A binder for this site on FOG: TPR repeat, a protein from Nonlabens tegetincola, must suit a chemically mixed, largely helical surface. Aromatic and aliphatic side chains offer packing, but they lie among asparagines and charged groups that are costly to bury without polar partners. All structures and binding outcomes here are computed, and none is measured.

The target sequence is: MHAQSLMRKGIYYDVISKTDSALQLYNQVLKIASVNKDTVSLAGAYNNIGLVKWNRTELEAAMQDFIQSSTLFKQLGNTYGLASAQNNIGLILYDLGRYDEALEYHKSSLKSRIERQDSYGIGASYSNIATAFSKLNQR

The starting binder, a nanobody, is: QVQLQESGGGLVEAGGSLRLSCLGSGLFSSIYHMGWFRQAPGKEREFVASIDMDSGSTNYADSVKGRFTISRDNAKNTVYLQMSSLKPEDTAVYYCAGIVPRGGVVWGQGTQVTVSS

Co-folded model of the target and the binder:
Amino acid sequence: MHAQSLMRKGIYYDVISKTDSALQLYNQVLKIASVNKDTVSLAGAYNNIGLVKWNRTELEAAMQDFIQSSTLFKQLGNTYGLASAQNNIGLILYDLGRYDEALEYHKSSLKSRIERQDSYGIGASYSNIATAFSKLNQR
Amino acid sequence: QVQLQESGGGLVEAGGSLRLSCLGSGLFSSIYHMGWFRQAPGKEREFVASIDMDSGSTNYADSVKGRFTISRDNAKNTVYLQMSSLKPEDTAVYYCAGIVPRGGVVWGQGTQVTVSS
């Protein structure tokens, strides 16, 4: 069974809120993609596992998965995926009360989004920066 | 909160084509996966196609491979489903779904596709 078929099933279970089944399939994707040196599937699987853990409020574990996916997106030259992963890390850091670190990740994400002319992403980054900056000013 | 809005459904003859759109709007946040599901009368909702908004990787149900193409426009948080070589068996309500920040899932209202023989 190849990684994309397992990924499809994992996403299906994720969407219907059967996240234990989704994780099981995503972990199988990690194993197969690692053996095959399939960096695209690895980046996708870490990202999807991170989203499940985030939904379960496993914040630091989710952040580690997004750090892994960001490294792989960078290797792939996928600046959109990198900016998305950096934004996720920033949002998690904000939820953890680590506002200085959140701000730096959101600024990095914004830079990439401007370079790609990602209008929706640019708006999101400015909002996230403003929110983190507001908390810093309240200290 | 992200909201999803489908459009492009309608009536088409067998062998014809339609293009569905799904627009994400609302909050200033990313959508990580967007996909299409469909539900024919009296049947369960089934997966059609999905796209990873970060990587561009696509997945298709076996029943639509080679006939349907999913694509994205990340700047507009929009996903398209180009449907070709339509069959009466493709008749269904087509739903867009998305995975959003904090791992939540959102669904659109659905758009009817009817393929006449």

Numbering is sequential along each chain, not by an antibody scheme. Each variant is made from and compared with the running best, initially this starting design.

The first variant edits binder CDR3, changing Ala97 to Arg and Gly103 to Tyr. The alanine grazes target Val15, and the glycine target Leu51 and Asn55. Computed binding goes down sharply. The model finds no reliable pose, perhaps because a long, charged arginine fits badly beside nonpolar valine.

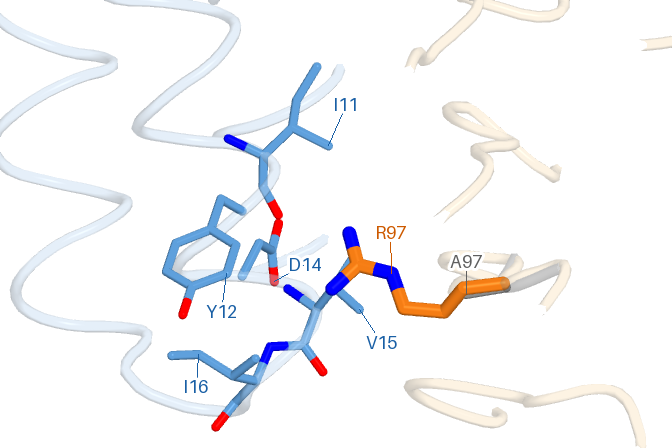
Ala97 to Arg is overlaid on the earlier pose, with the old side chain gray, the new one orange and target residues, including Tyr12 and Val15, blue. These views use one predicted model apiece and draw its polar contacts as dashes; some don't hold up in repeat predictions, and the text doesn't count them.

The second variant changes Ile99 to Lys and Arg102 to Gln, also in CDR3. The isoleucine rests against target Asp14 and Val15. The arginine lies on target Trp54, forms a salt bridge with target Asp95 and shares a backbone hydrogen bond with target Asn55. This is a far poorer predicted binder, with no dependable placement. Lost hydrophobic packing or lost charge pairing could be responsible.

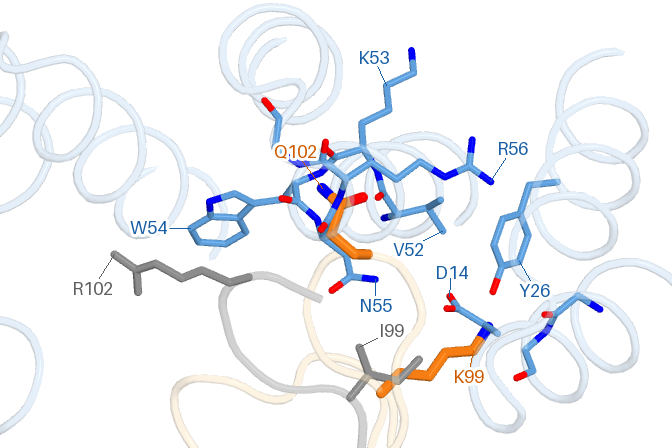
Ile99 to Lys and Arg102 to Gln are overlaid near target Asp14, Trp54 and Asn55.

Next, Leu27 to Phe in CDR1 accompanies Val105 to Pro in CDR3. The leucine brushes target Tyr120, and the valine packs against target Val15. The modelled interface deteriorates. Proline keeps the valine's contact, but phenylalanine finds no steady partner. Despite new packing elsewhere, binder Phe28 leaves target Ser127 and binder Arg102 loses its backbone bond, suggesting that the loops shift.

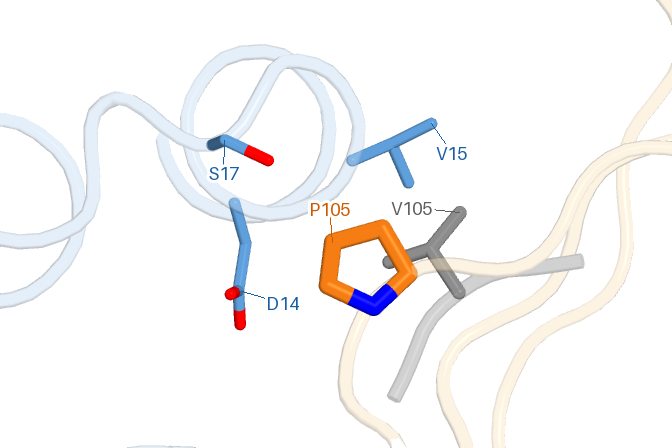
Val105 to Pro appears with target Asp14, Val15 and Ser17.

Another variant changes Ser55 to Asp in CDR2 and Val105 to Ala. The serine only skims target Asn78, while the valine meets target Val15. By the model, the result is much less likely to bind. Its pose is uncertain, but alanine may be too short to maintain the hydrophobic contact.

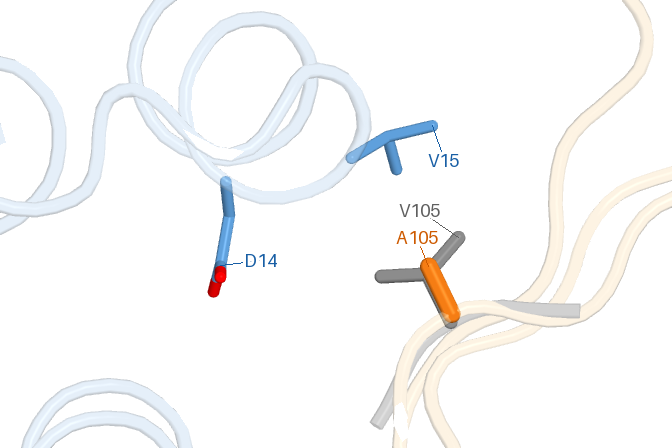
Val105 to Ala is superimposed beside target Asp14 and Val15.

Ser30 to Asn in CDR1 is then paired with Arg102 to Asp. The serine lightly touches target Ser84, Asn87 and Arg113, and the arginine spans target Trp54 and Asp95. The variant is far inferior by the score. No clear pose emerges, plausibly because the new carboxylate would repel target Asp95.

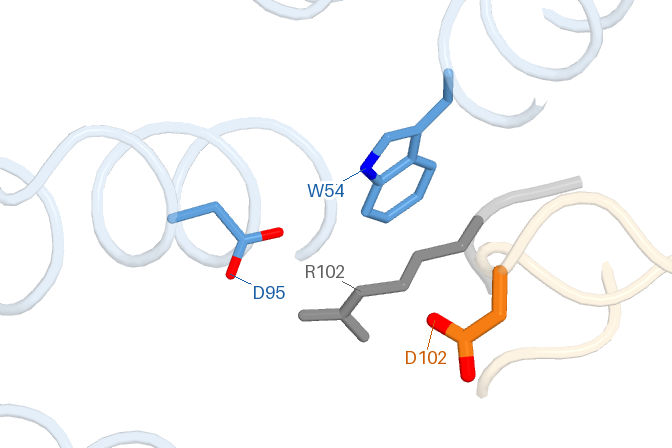
Arg102 to Asp is overlaid beside target Trp54 and Asp95.

Within CDR1, Ser29 to Tyr joins Ser30 to Leu. Binder Ser29 makes a backbone hydrogen bond to target Tyr120, and its neighbour borders the polar patch around target Asn87. Computed binding falls steeply, leaving the placement unresolved. Two bulky replacements may keep this loop from settling against the target.

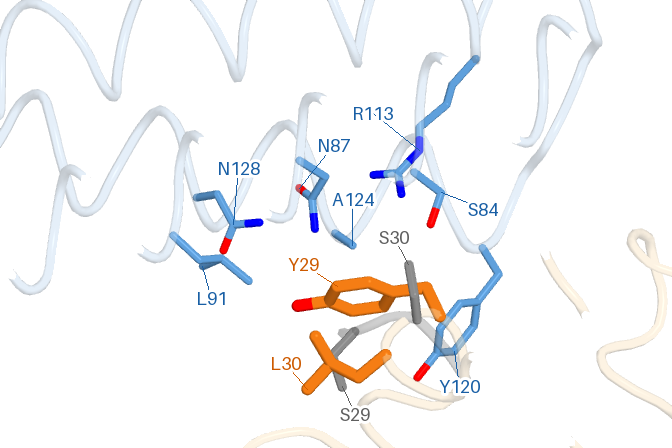
Ser29 to Tyr and Ser30 to Leu are superimposed near target Asn87, Arg113 and Tyr120.

The next edits are Tyr32 to Asp in CDR1 and Pro101 to His in CDR3. The tyrosine packs against target Leu51 and Asn88 and hydrogen-bonds to the latter, while the proline grazes target Trp54. The design is a much poorer predicted binder and cannot be placed reliably. Replacing an aromatic ring with a charge beside leucine is a likely cost.

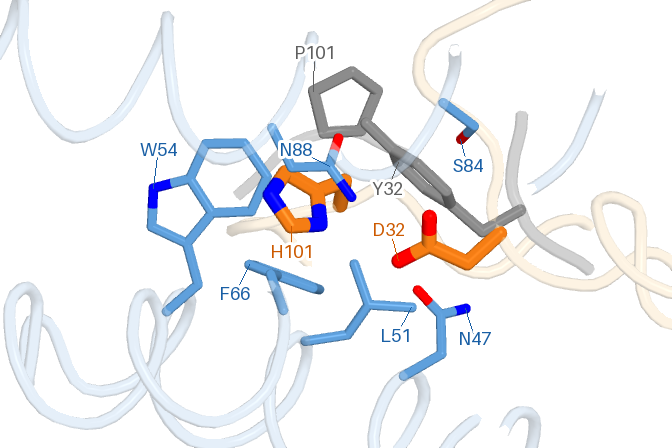
Tyr32 to Asp and Pro101 to His are overlaid near target Leu51, Trp54 and Asn88.

Arg102 to Gln now comes with Val105 to Ser, altering the partners of target Trp54, Asp95 and Val15. Binding becomes far less likely, by the model, and no pose is convincing. Glutamine cannot form a salt bridge and serine offers little nonpolar surface, so both edits may contribute.

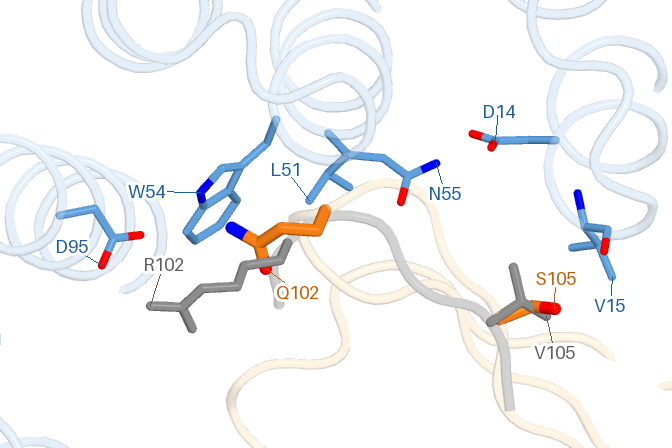
Arg102 to Gln and Val105 to Ser are superimposed near target Val15, Trp54 and Asp95.

Ser57 to Asn in CDR2 is combined with Gly104 to Ala in CDR3. The old residues make glancing contact with target Gln4 and Asn55, respectively. Computed binding drops greatly, with no settled pose. Such slight contacts do not explain the loss, though glycine may allow a backbone turn that alanine resists.

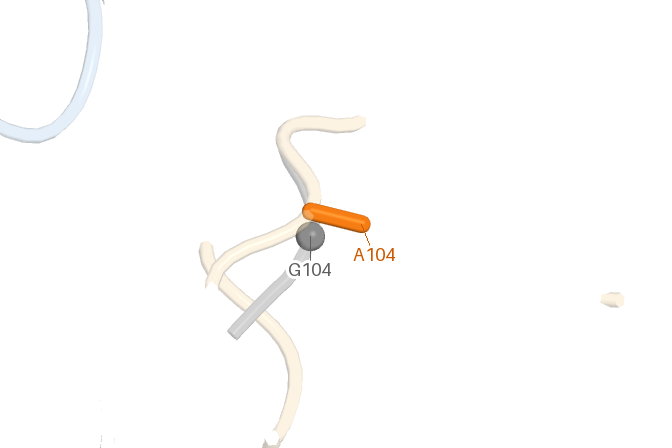
Gly104 to Ala is overlaid on the earlier pose, with no target residue close enough to draw.

Ser55 to Lys and Arg102 to Lys replace a marginal neighbour of target Asn78 and the partner of target Trp54 and Asp95. By the score, the variant is greatly inferior, and its pose is undetermined. Lysine keeps the charge at position 102 but lacks the flat guanidinium group that may suit tryptophan. The edit at position 55 could also be to blame.

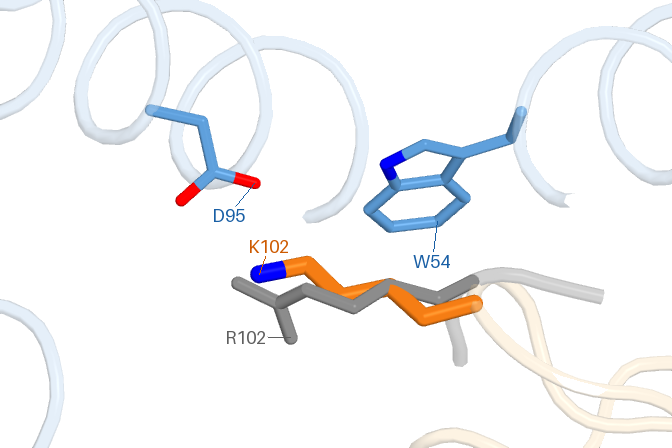
Arg102 to Lys is superimposed beside target Trp54 and Asp95.

Ser30 to Arg is tried with Gly103 to Tyr, at positions loosely touching target Arg113 and Asn55, respectively. Computed binding goes down. The arginine hydrogen-bonds to target Tyr80 and forms a salt bridge with target Asp118, while the tyrosine only brushes target Asn55. Repulsion from nearby target Arg113, together with loss of the backbone bond at binder Arg102, may outweigh the gains.

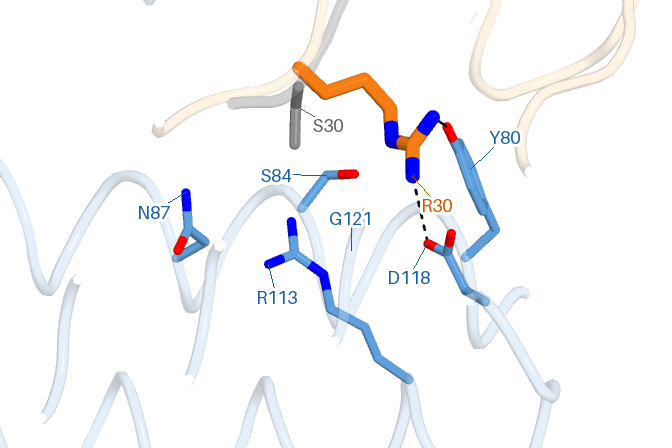
Ser30 to Arg appears with target Tyr80, Arg113 and Asp118.

Tyr32 to Pro comes with Asn59 to Gly in CDR2. The tyrosine engages target Leu51 and Asn88, and the asparagine rests on target Arg8. This is a poorer predicted binder. Proline reaches target Leu51 but not Asn88, glycine scarcely meets target Arg8, and binder Arg102 loses its backbone bond. A new hydrogen bond from binder Ser30 to target Ser84 apparently cannot compensate.

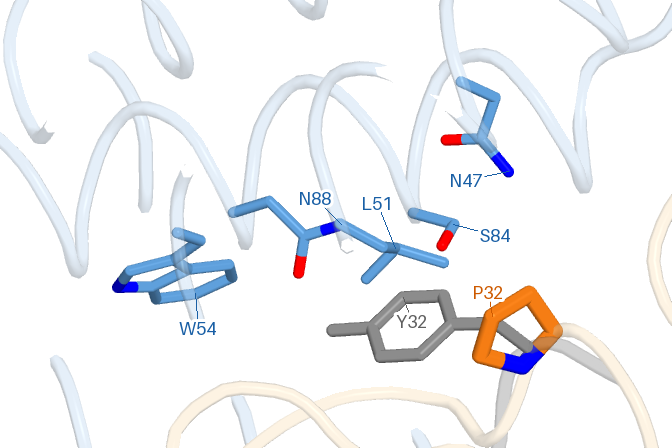
Tyr32 to Pro is shown with target Leu51, Ser84 and Asn88.

Asp54 to Asn in CDR2 is paired with Pro101 to Ser. The aspartate touches target Gly81, hydrogen-bonds to target Asn47 and makes a backbone bond to target Asn78, while the proline skims target Trp54. The modelled interface improves, and both edits enter the running best. The asparagine packs against target Tyr80, and the serine lightly touches target Trp54 and Leu91. A neutral amide may be cheaper to bury here, or serine may relax CDR3, but neither edit is tested alone.

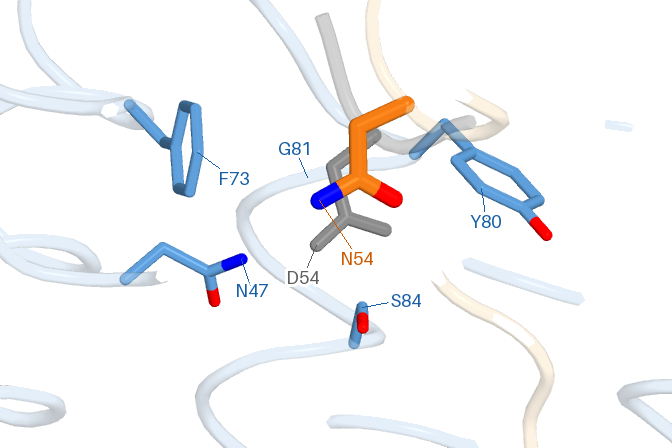
Asp54 to Asn appears with target Asn47, Tyr80 and Gly81.

On that background, CDR2 receives Asp52 to Thr and Asn59 to Glu. The aspartate has no steady target partner, and the asparagine lies against target Arg8. Computed binding goes up, so both edits are carried forward. Threonine grazes target Ile11 and glutamate keeps the packing against target Arg8, although binder Phe37 loses contact with target Ile16. Removing a charge near isoleucine and adding one near arginine may both help, though no salt bridge is seen.

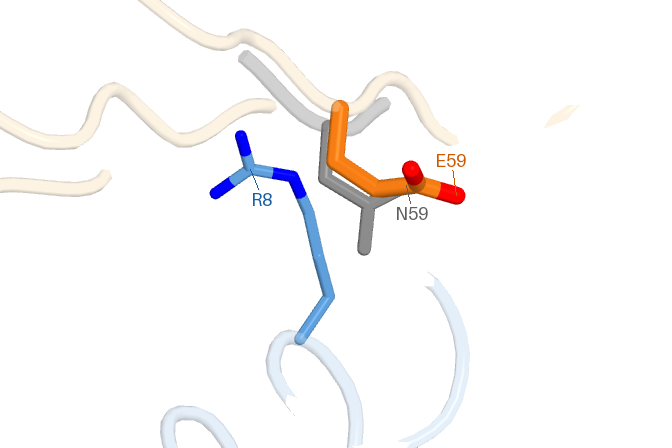
Asn59 to Glu is shown beside target Arg8.

Ser101 to Leu and Gly103 to Tyr follow in CDR3. Both old residues brush target Trp54, and the glycine also borders target Leu51 and Asn55. The variant is a far poorer predicted binder than the running best and lacks a reliable pose. Two large side chains flanking binder Arg102 may crowd the loop.

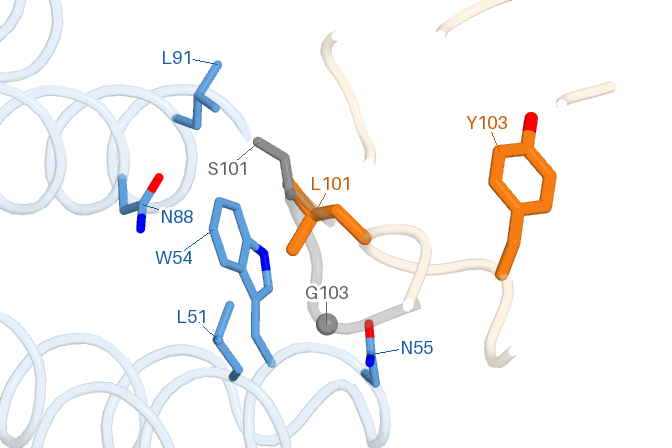
Ser101 to Leu and Gly103 to Tyr appear with target Leu51, Trp54 and Asn55.

The best design overall carries Asp52 to Thr, Asp54 to Asn, Asn59 to Glu and Pro101 to Ser. It is a far better predicted binder than the start, with a confidently modelled interface.

Its sequence is: QVQLQESGGGLVEAGGSLRLSCLGSGLFSSIYHMGWFRQAPGKEREFVASITMNSGSTEYADSVKGRFTISRDNAKNTVYLQMSSLKPEDTAVYYCAGIVSRGGVVWGQGTQVTVSS

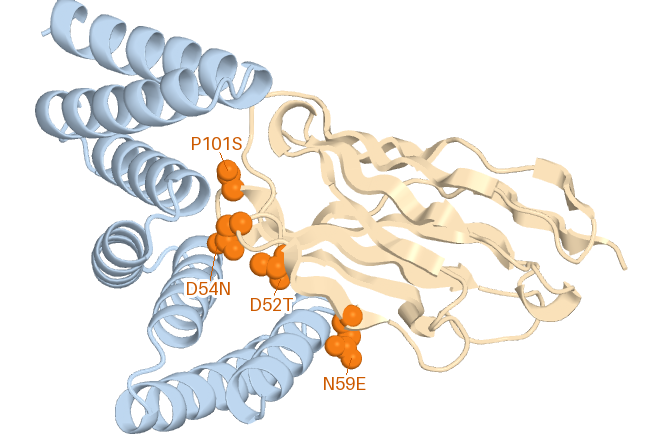
The whole final complex shows the target in pale blue, the binder in pale orange and the changed side chains as orange spheres.

The predictions favor a binder that covers target Tyr12 and Val15 with hydrophobic side chains, supplied by Ile99, Val105 and framework Phe37, Phe47 and Trp107. Binder Tyr32 and His33 combine ring packing with hydrogen bonds to target Asn88 and Asn48, respectively, while binder Ser29 and Asn77 hold target Tyr120. Arginine appears preferred at binder position 102, where it retains the contact with target Trp54 and the backbone bond to target Asn55, although its salt bridge is absent from the final model. In CDR2, the favored combination is neutral polar residues at 52 and 54 with glutamate at 59, facing target Arg8.

The predictions also favor small residues at binder positions 29, 30, 97, 101, 103 and 104. They argue against shrinking the hydrophobic contacts or placing like charges beside target Asp95 or Arg113. Because every edit comes in a pair, these preferences for single positions remain inferences.